The target is a shikimate dehydrogenase family protein from Vulcanisaeta.

Target sequence: MQVYAVIGYPLNHTLSPNIHNYVFKVLGVDSIYVPLRIPPKKLHYFVEVAKDSLGGFNVTMPPHKVSIVNLINDVVGPAKVLNSVNTVMNKDGELLGYNTDYIAIRHALSEGGVTQGGRMP

Starting minibinder sequence: MKSLFDILREEFRPSSPPQLLLGLIQLFQALPALRKGGDDDDVSRDDIQETLKEALSRVARRRGLKVDIDEVVKEIIRRFEERRRRFFRRR

Predicted complex (target, then binder):
């Protein structure tokens, strides 16, 4: 059983656990996704525990998205430039930070270029 | 041209299906496209559905599972839309 989480403070009305746990069950993935209320001043404690205990987690609270950058092992791709992380993956004890918002922007720009069709530059 | 799924794989380089899902579902929840389909300004609802289908199909295939991916995707979208409806009603 591998544990995943969403963290924030407060964290009262998230559907992330509902959706993730549904998908895990349907796909036979032996994992669980839980909500964890993590106050800002306890974020560094959570990160240290996560290195040993979590397969990864999402970050919903904007202050956490910035503060966590200096607490994890590395920040990958656009998240480094944005100085903001909303997704953390644990790769054999190394916490790597990502930002999914840039992926959506990159995709939208790619579709716009395709729909402009026939550009020869 | 790279699909949204391909972009996600390149950025995340997930080591396992749960890590892929961690990024995919976060991305899906953050996209405004669920408000409108087929708009020039946003990723369409159809693009989101196809991305979910592709990602979940690959996970199911790799694990040797027979799963109705269309129904799984519809259920994910239903759960997300129910949250939006309740949030809107409470405003």
């Amino acid at each position: 059983m591998q544990v995943y989480a969403v963290i924030g403070y407060p964290l009262n009305h998230t559907l992330s656990p509902n959706i993730h746990n549904y998908v895990f069950k349907v796909l036979g993935v032996d994992s669980i996704y839980v909500p964890l209320r993590i106050p800002p001043k306890k974020l560094h404690y959570f990160v240290e525990v996560a290195k040993d205990s979590l397969g990864g987690f999402n970050v919903t609270m904007p202050p956490h998205k910035v503060s966590i950058v200096n607490l994890i092992n590395d920040v990958v791709g656009p998240a480094k430039v944005l100085n903001s992380v909303n997704t953390v993956m644990n790769k054999d004890g190394e916490l790597l930070g990502y930002n999914t918002d840039y992926i959506a922007i990159r995709h939208a720009l790619s579709e716009g270029g395709v729909t402009q069709g026939g550009r020869m530059p | 041209m790279k699909s949204l799924f391909d972009i996600l794989r390149e950025e995340f380089r997930p080591s396992s299906p749960p890590q892929l899902l961690l990024g995919l579902i976060q991305l899906f929840q953050a996209l405004p496209a669920l408000r409108k389909g087929g708009d020039d300004d946003d990723v369409s609802r159809d693009d989101i559905q196809e991305t979910l289908k592709e990602a979940l199909s690959r996970v199911a295939r790799r694990r040797g599972l027979k799963v109705d991916i269309d129904e799984v995707v519809k259920e994910i979208i239903r759960r997300f839309e129910e949250r939006r409806r309740r949030f809107f009603r409470r405003r």

Every structure and binding outcome here comes from computation, with nothing measured experimentally.

## Round 1

Changing the binder's phenylalanine 12 to tyrosine and leucine 22 to aspartate makes predicted binding weaker. In the first helix, Phe12 lies against target Met89, Tyr98, Thr100 and Ile103; tyrosine retains only Thr100 and adds a hydrogen bond to Asn99's backbone. In the second, Asp22 trades leucine's packing on target Tyr4, Tyr33, Gly56 and Phe57 for hydrogen bonds to Ser16 and Asn58. The pose shifts, and the polar contacts apparently cannot repay the lost packing. The parent sequence stays.

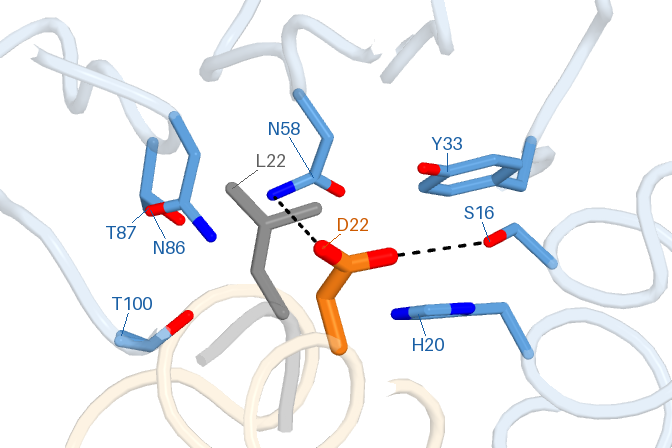
Leucine 22 (gray) to aspartate (orange), with the old binder overlaid on the new pose and target Ser16, His20 and Asn58 in blue. Each close-up shows one of several predicted models, with close polar atoms joined by dashes; a bond that most other predictions lack is treated as absent in the text.

## Round 2

With methionine 1 to histidine, leucine 21 to valine and glycine 23 to leucine, predicted binding stays about level. His1 lets go of target Ser110, Val21 still meets target Val23 and Phe24, and Leu23 reaches target Met89. The combination is tolerated but not adopted.

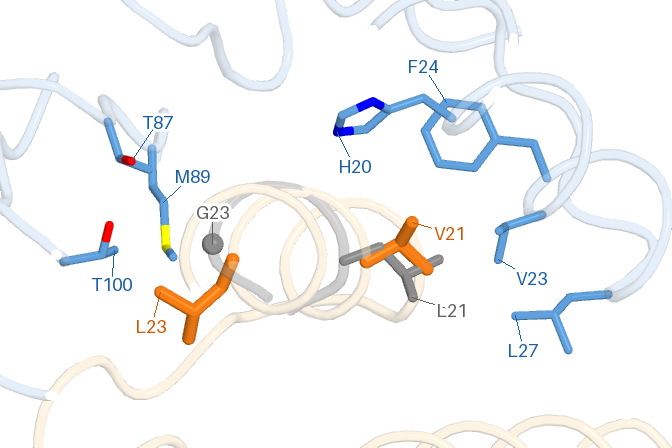
Leucine 21 to valine and glycine 23 to leucine, near target Val23, Phe24 and Met89.

## Round 3

Phenylalanine 28 to threonine and proline 32 to histidine improve predicted affinity over the parent sequence. Neither second-helix position steadily touches the target, before or after. Removing proline may regularize the helix, though the contacts cannot establish that. Elsewhere, binder Gln19, Leu21 and Leu34 gain packing on target Tyr4, Leu27 and Ile105, respectively. Both changes carry forward.

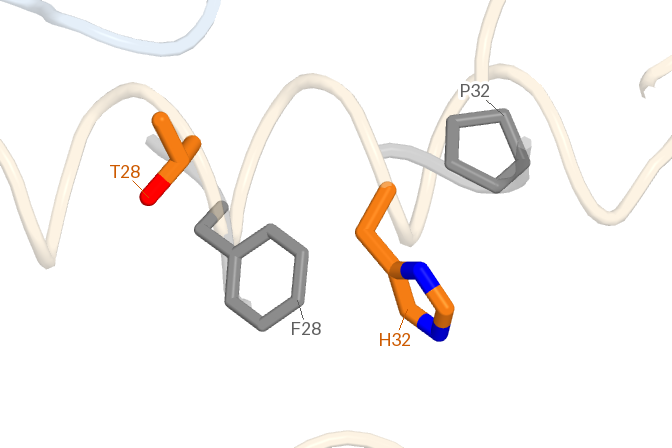
Phenylalanine 28 to threonine and proline 32 to histidine, with no target residue close enough to draw.

## Round 4

For glutamine 19 to glutamate, isoleucine 25 to glutamate and phenylalanine 80 to methionine, the computed result is a large decrease in binding. Binder Gln19 hydrogen-bonds to the backbone of target Gly55 and Asn90; glutamate, lacking the amide donor, loses those bonds. Glu25 leaves target His20 and Val23 for Asn58, and the pose shifts. Met80 preserves contact with target Ile19, so the new charges are likelier causes. All are discarded.

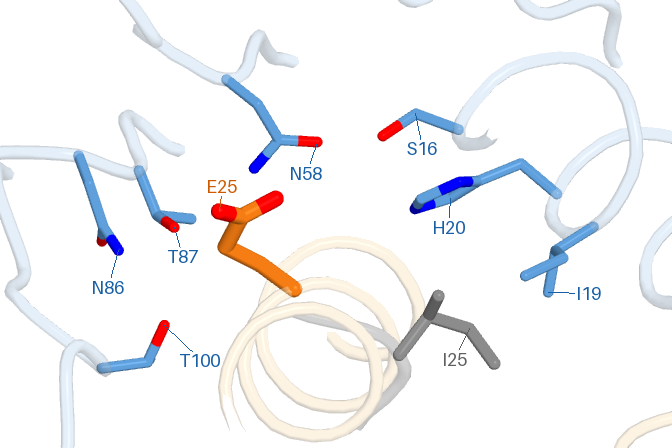
Isoleucine 25 to glutamate, near target Ile19, His20 and Asn58.

## Round 5

Glutamine 19 to aspartate, leucine 56 to glycine and leucine 65 to alanine are expected to weaken the complex greatly. Asp19 hydrogen-bonds to target Tyr4 but, like glutamate, loses the backbone bonds. Ala65 still touches target Leu27, while Gly56 may loosen the binder's third helix. The parent sequence stands.

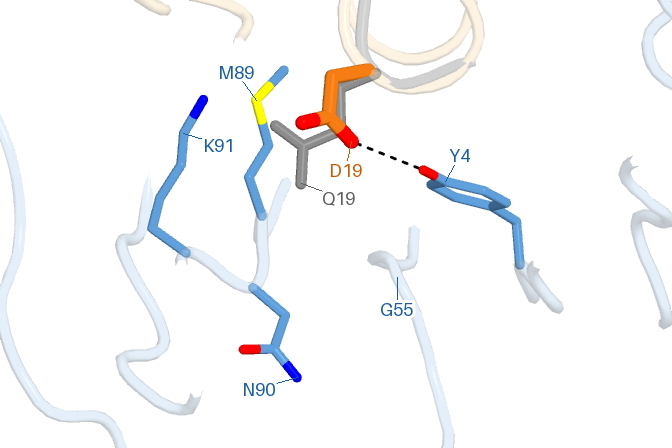
Glutamine 19 to aspartate, beside target Tyr4, Gly55 and Asn90.

## Round 6

Taken together, methionine 1 to glycine, isoleucine 7 to valine and aspartate 47 to glutamate appear to favor binding in the model. In the third helix, Asp47 sits near the like-charged target Glu111; the longer glutamate instead packs against and hydrogen-bonds to target His107. That plausibly helps, though it is not tested alone. Gly1 and Val7 only graze the target, and binder Gln26 gains a hydrogen bond to target Asn58. This becomes the parent sequence.

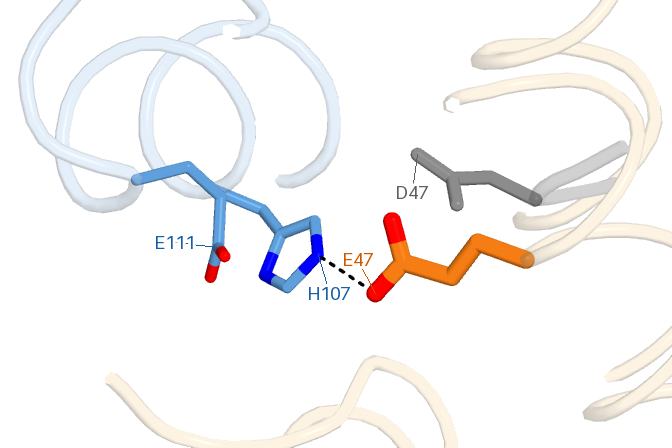
Aspartate 47 to glutamate, beside target His107 and Glu111.

## Round 7

Isoleucine 25 to glutamate, arginine 35 to leucine and arginine 83 to glutamate make predicted binding much weaker. The binder adopts a different pose, with Glu25 hydrogen-bonding to target Ser16 and Glu83 to target His13; position 35 stays clear. Losing isoleucine's packing on target His20 and Val23 may outweigh those bonds. Nothing is kept.

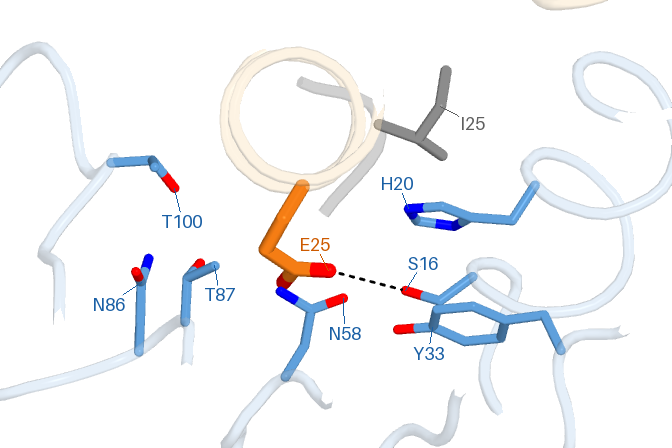
Isoleucine 25 to glutamate, old binder overlaid, near target Ser16, His20 and Asn58.

## Round 8

With glycine 23 to proline and leucine 24 to glycine, predicted binding falls sharply. No reliable placement emerges, so new contacts cannot be read. The original residues make little or no target contact, but proline and glycine both destabilize helices and may disrupt this central one. Both changes are dropped.

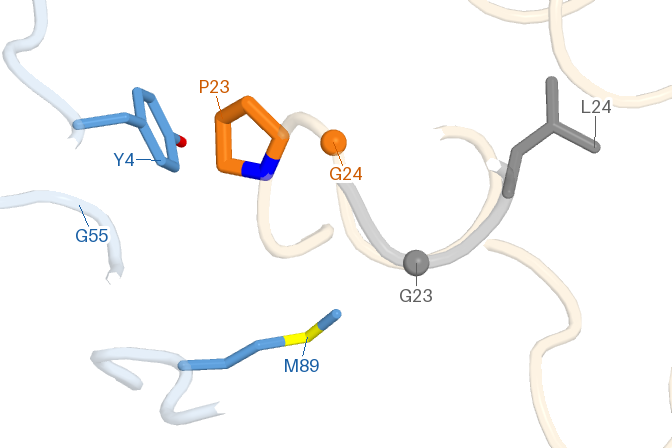
Glycine 23 to proline and leucine 24 to glycine, overlaid on the parent's pose near target Tyr4, Gly55 and Met89.

## Round 9

Leucine 24 to glycine and arginine 79 to leucine bring a steep decline in predicted affinity. Arg79, in the fourth helix, hydrogen-bonds to the side chain and backbone of target Asn18 and lies along Ile19 and Tyr22. Leucine retains only Ile19. Gly24 remains off the interface but may contribute by weakening its helix. The parent sequence stays.

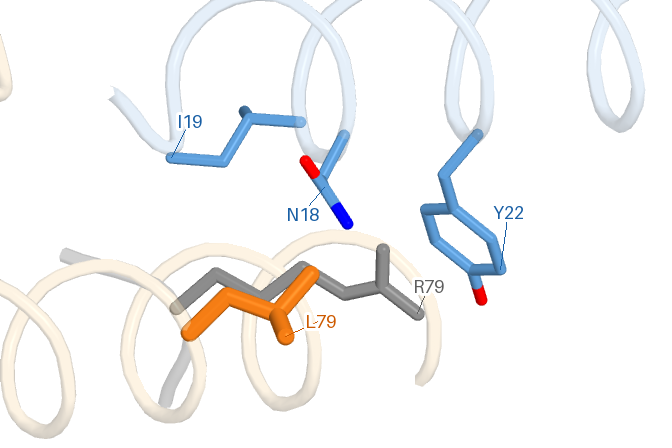
Arginine 79 to leucine, beside target Asn18, Ile19 and Tyr22.

## Round 10

For glycine 37 to tyrosine and aspartate 42 to glutamate, the computed result is a decrease in binding. Loop position 37 stays off the target and Glu42 merely brushes target Thr115, which explains little. Farther away, binder Gln26 loses its hydrogen bond to target Asn58. Neither change carries forward.

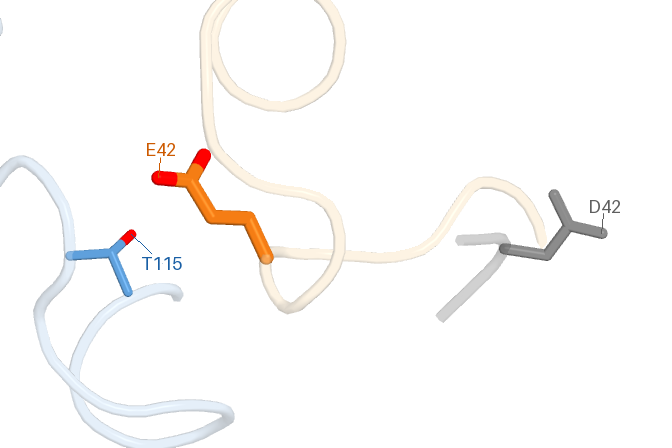
Aspartate 42 to glutamate, old binder overlaid, near target Thr115.

## Round 11

Glycine 1 to alanine, phenylalanine 12 to leucine and isoleucine 25 to glutamine are expected to weaken the complex substantially. Ala1 hardly meets the target, and Leu12 holds none of the ring's contacts. Gln25 turns to target Ser16 and Asn58, suggesting that even uncharged polarity suits this position poorly. The pose shifts, and binder Glu11 loses its salt bridge to target Arg106. The set is discarded.

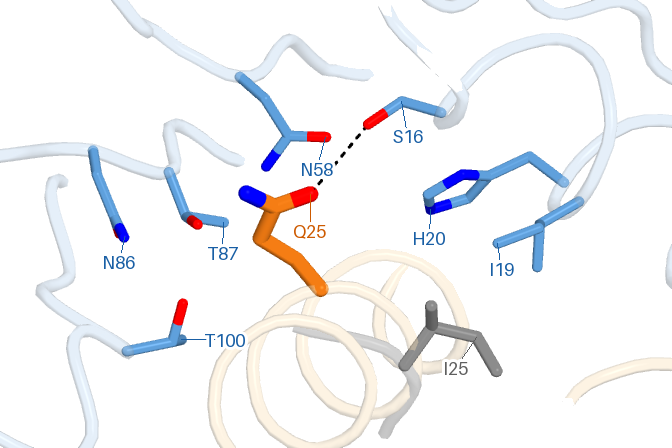
Isoleucine 25 to glutamine, near target Ser16, His20 and Asn58.

## Round 12

Together, serine 3 to glutamine, arginine 35 to methionine and arginine 79 to methionine appear to disfavor binding strongly in the model. Position 3 still skims target His107, and position 35 stays clear. Met79 preserves packing on target Ile19 and Tyr22 but loses the bonds to Asn18, suggesting that arginine's polar tip matters. The parent sequence stands.

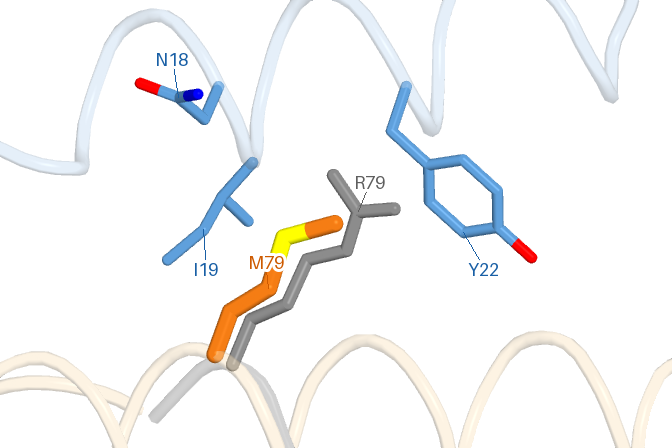
Arginine 79 to methionine, beside target Asn18, Ile19 and Tyr22.

## Round 13

Phenylalanine 12 to tyrosine, isoleucine 25 to glutamate and arginine 79 to leucine make predicted binding far weaker. In a shifted pose, Tyr12 has no steady partner, Glu25 only grazes target Ser16 and Asn58, and Leu79 barely reaches target Leu15. Anchors on separate helices go at once, so their costs cannot be separated. None is kept.

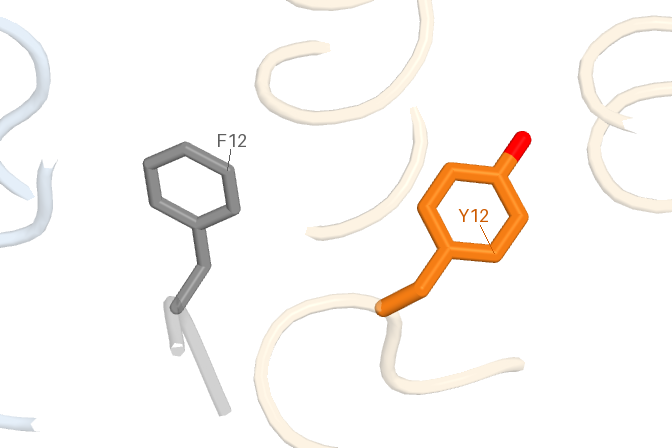
Phenylalanine 12 to tyrosine, old binder overlaid, with no target residue close enough to draw.

## Round 14

With isoleucine 25 to serine, leucine 31 to lysine and aspartate 41 to threonine, predicted binding drops steeply. Ser25 hydrogen-bonds to target His20 but loses Val23, and Lys31 abandons target Ala104. Thr41 gains target Leu109, apparently too little to offset the missing nonpolar contacts. The parent sequence stays.

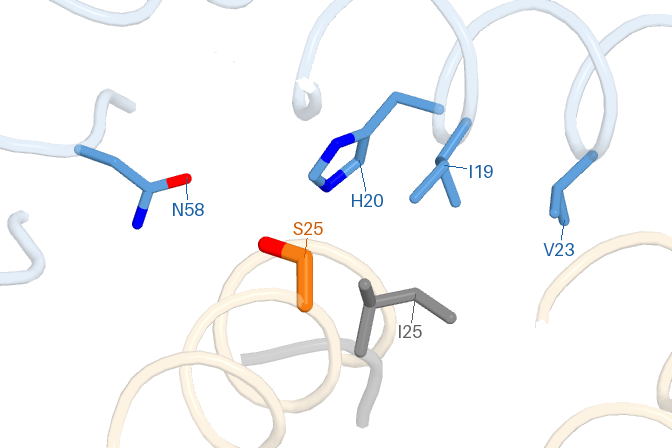
Isoleucine 25 to serine, near target His20 and Val23.

## Round 15

Valine 7 to leucine and glycine 37 to tyrosine cause a large decline in predicted affinity. Leu7 loses a faint contact with target Ile103, Tyr37 makes no steady contact, and binder Gln26 again loses its bond to target Asn58. These differences hardly explain the drop, though the loop may need glycine's flexibility. Both changes are discarded.

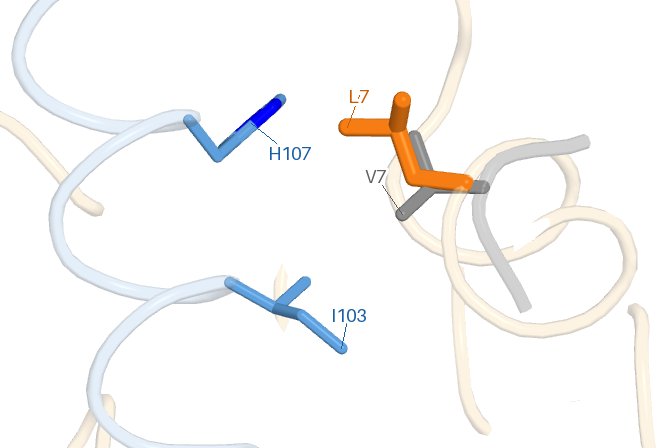
Valine 7 to leucine, near target Ile103 and His107.

## Round 16

For isoleucine 25 to glutamate and arginine 83 to glutamate, the computed result is a large decrease in binding. Glu25 keeps target His20 but loses Val23, while Glu83 still meets target Leu15. The pose shifts, breaking binder Glu11's salt bridge to target Arg106. The pair thus fares poorly even without round 7's change at position 35, and is dropped.

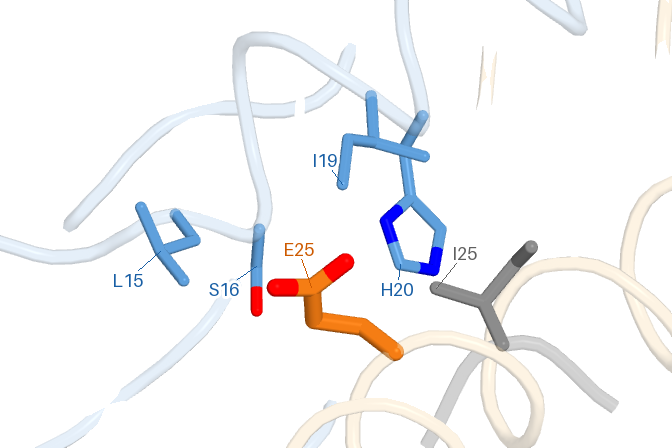
Isoleucine 25 to glutamate, old binder overlaid, near target Ser16, Ile19 and His20.

## Round 17

Glycine 1 to glutamate and lysine 2 to aspartate are expected to weaken the complex greatly. Both positions lose their light contact with target Glu111, perhaps through charge repulsion, and binder Glu11's salt bridge to target Arg106 disappears. Neither change is kept.

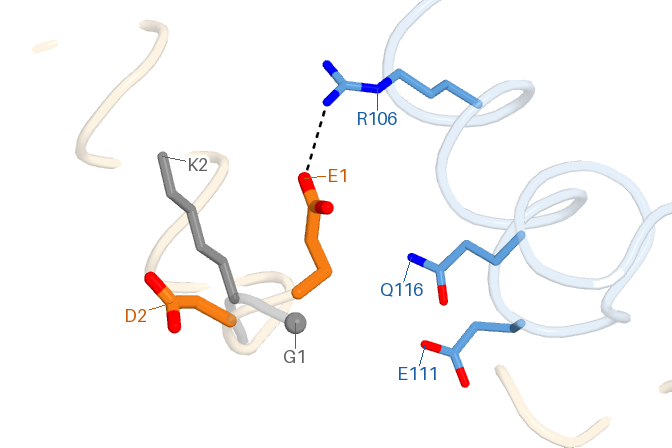
Glycine 1 to glutamate and lysine 2 to aspartate, near target Arg106 and Glu111.

## What this target wants

The best design, from round 6, is predicted to bind far better than the start and has a confidently modelled interface. It carries Gly1, Val7, Thr28, His32 and Glu47.

Final sequence: GKSLFDVLREEFRPSSPPQLLLGLIQLTQALHALRKGGDDDDVSRDEIQETLKEALSRVARRRGLKVDIDEVVKEIIRRFEERRRRFFRRR

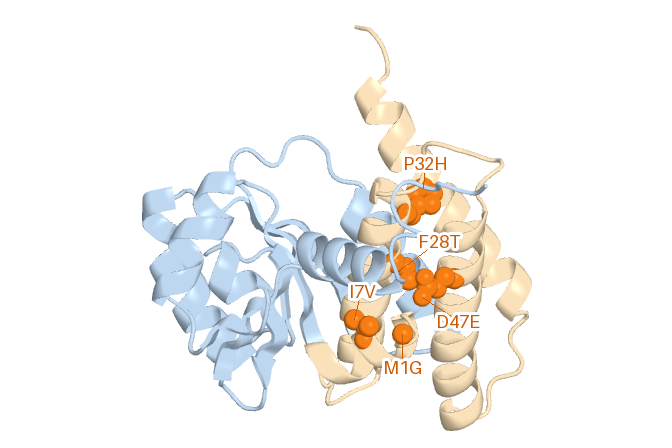
The final complex, target pale blue and binder pale orange, with side chains that differ from the start as orange spheres.

The predictions favor nonpolar binder anchors: Phe12 against target Met89, Tyr98 and Ile103; Leu22 against Tyr4 and Met89; Ile25 against His20 and Val23; and Leu31 against Ala104.

They also favor well-placed polar groups: binder Gln19's amide for the target backbone at Gly55 and Asn90, Gln26 for Asn58, Arg79 for Asn18, Glu47 for His107, and Glu11 for Arg106.

They disfavor polar replacements at binder positions 22, 25 and 31, acids at 19 or the amino terminus, nonpolar replacements at 79, tyrosine or leucine at 12, tyrosine at 37, and helix breakers at 23 and 24. Because every round combines changes, each of these preferences remains an inference.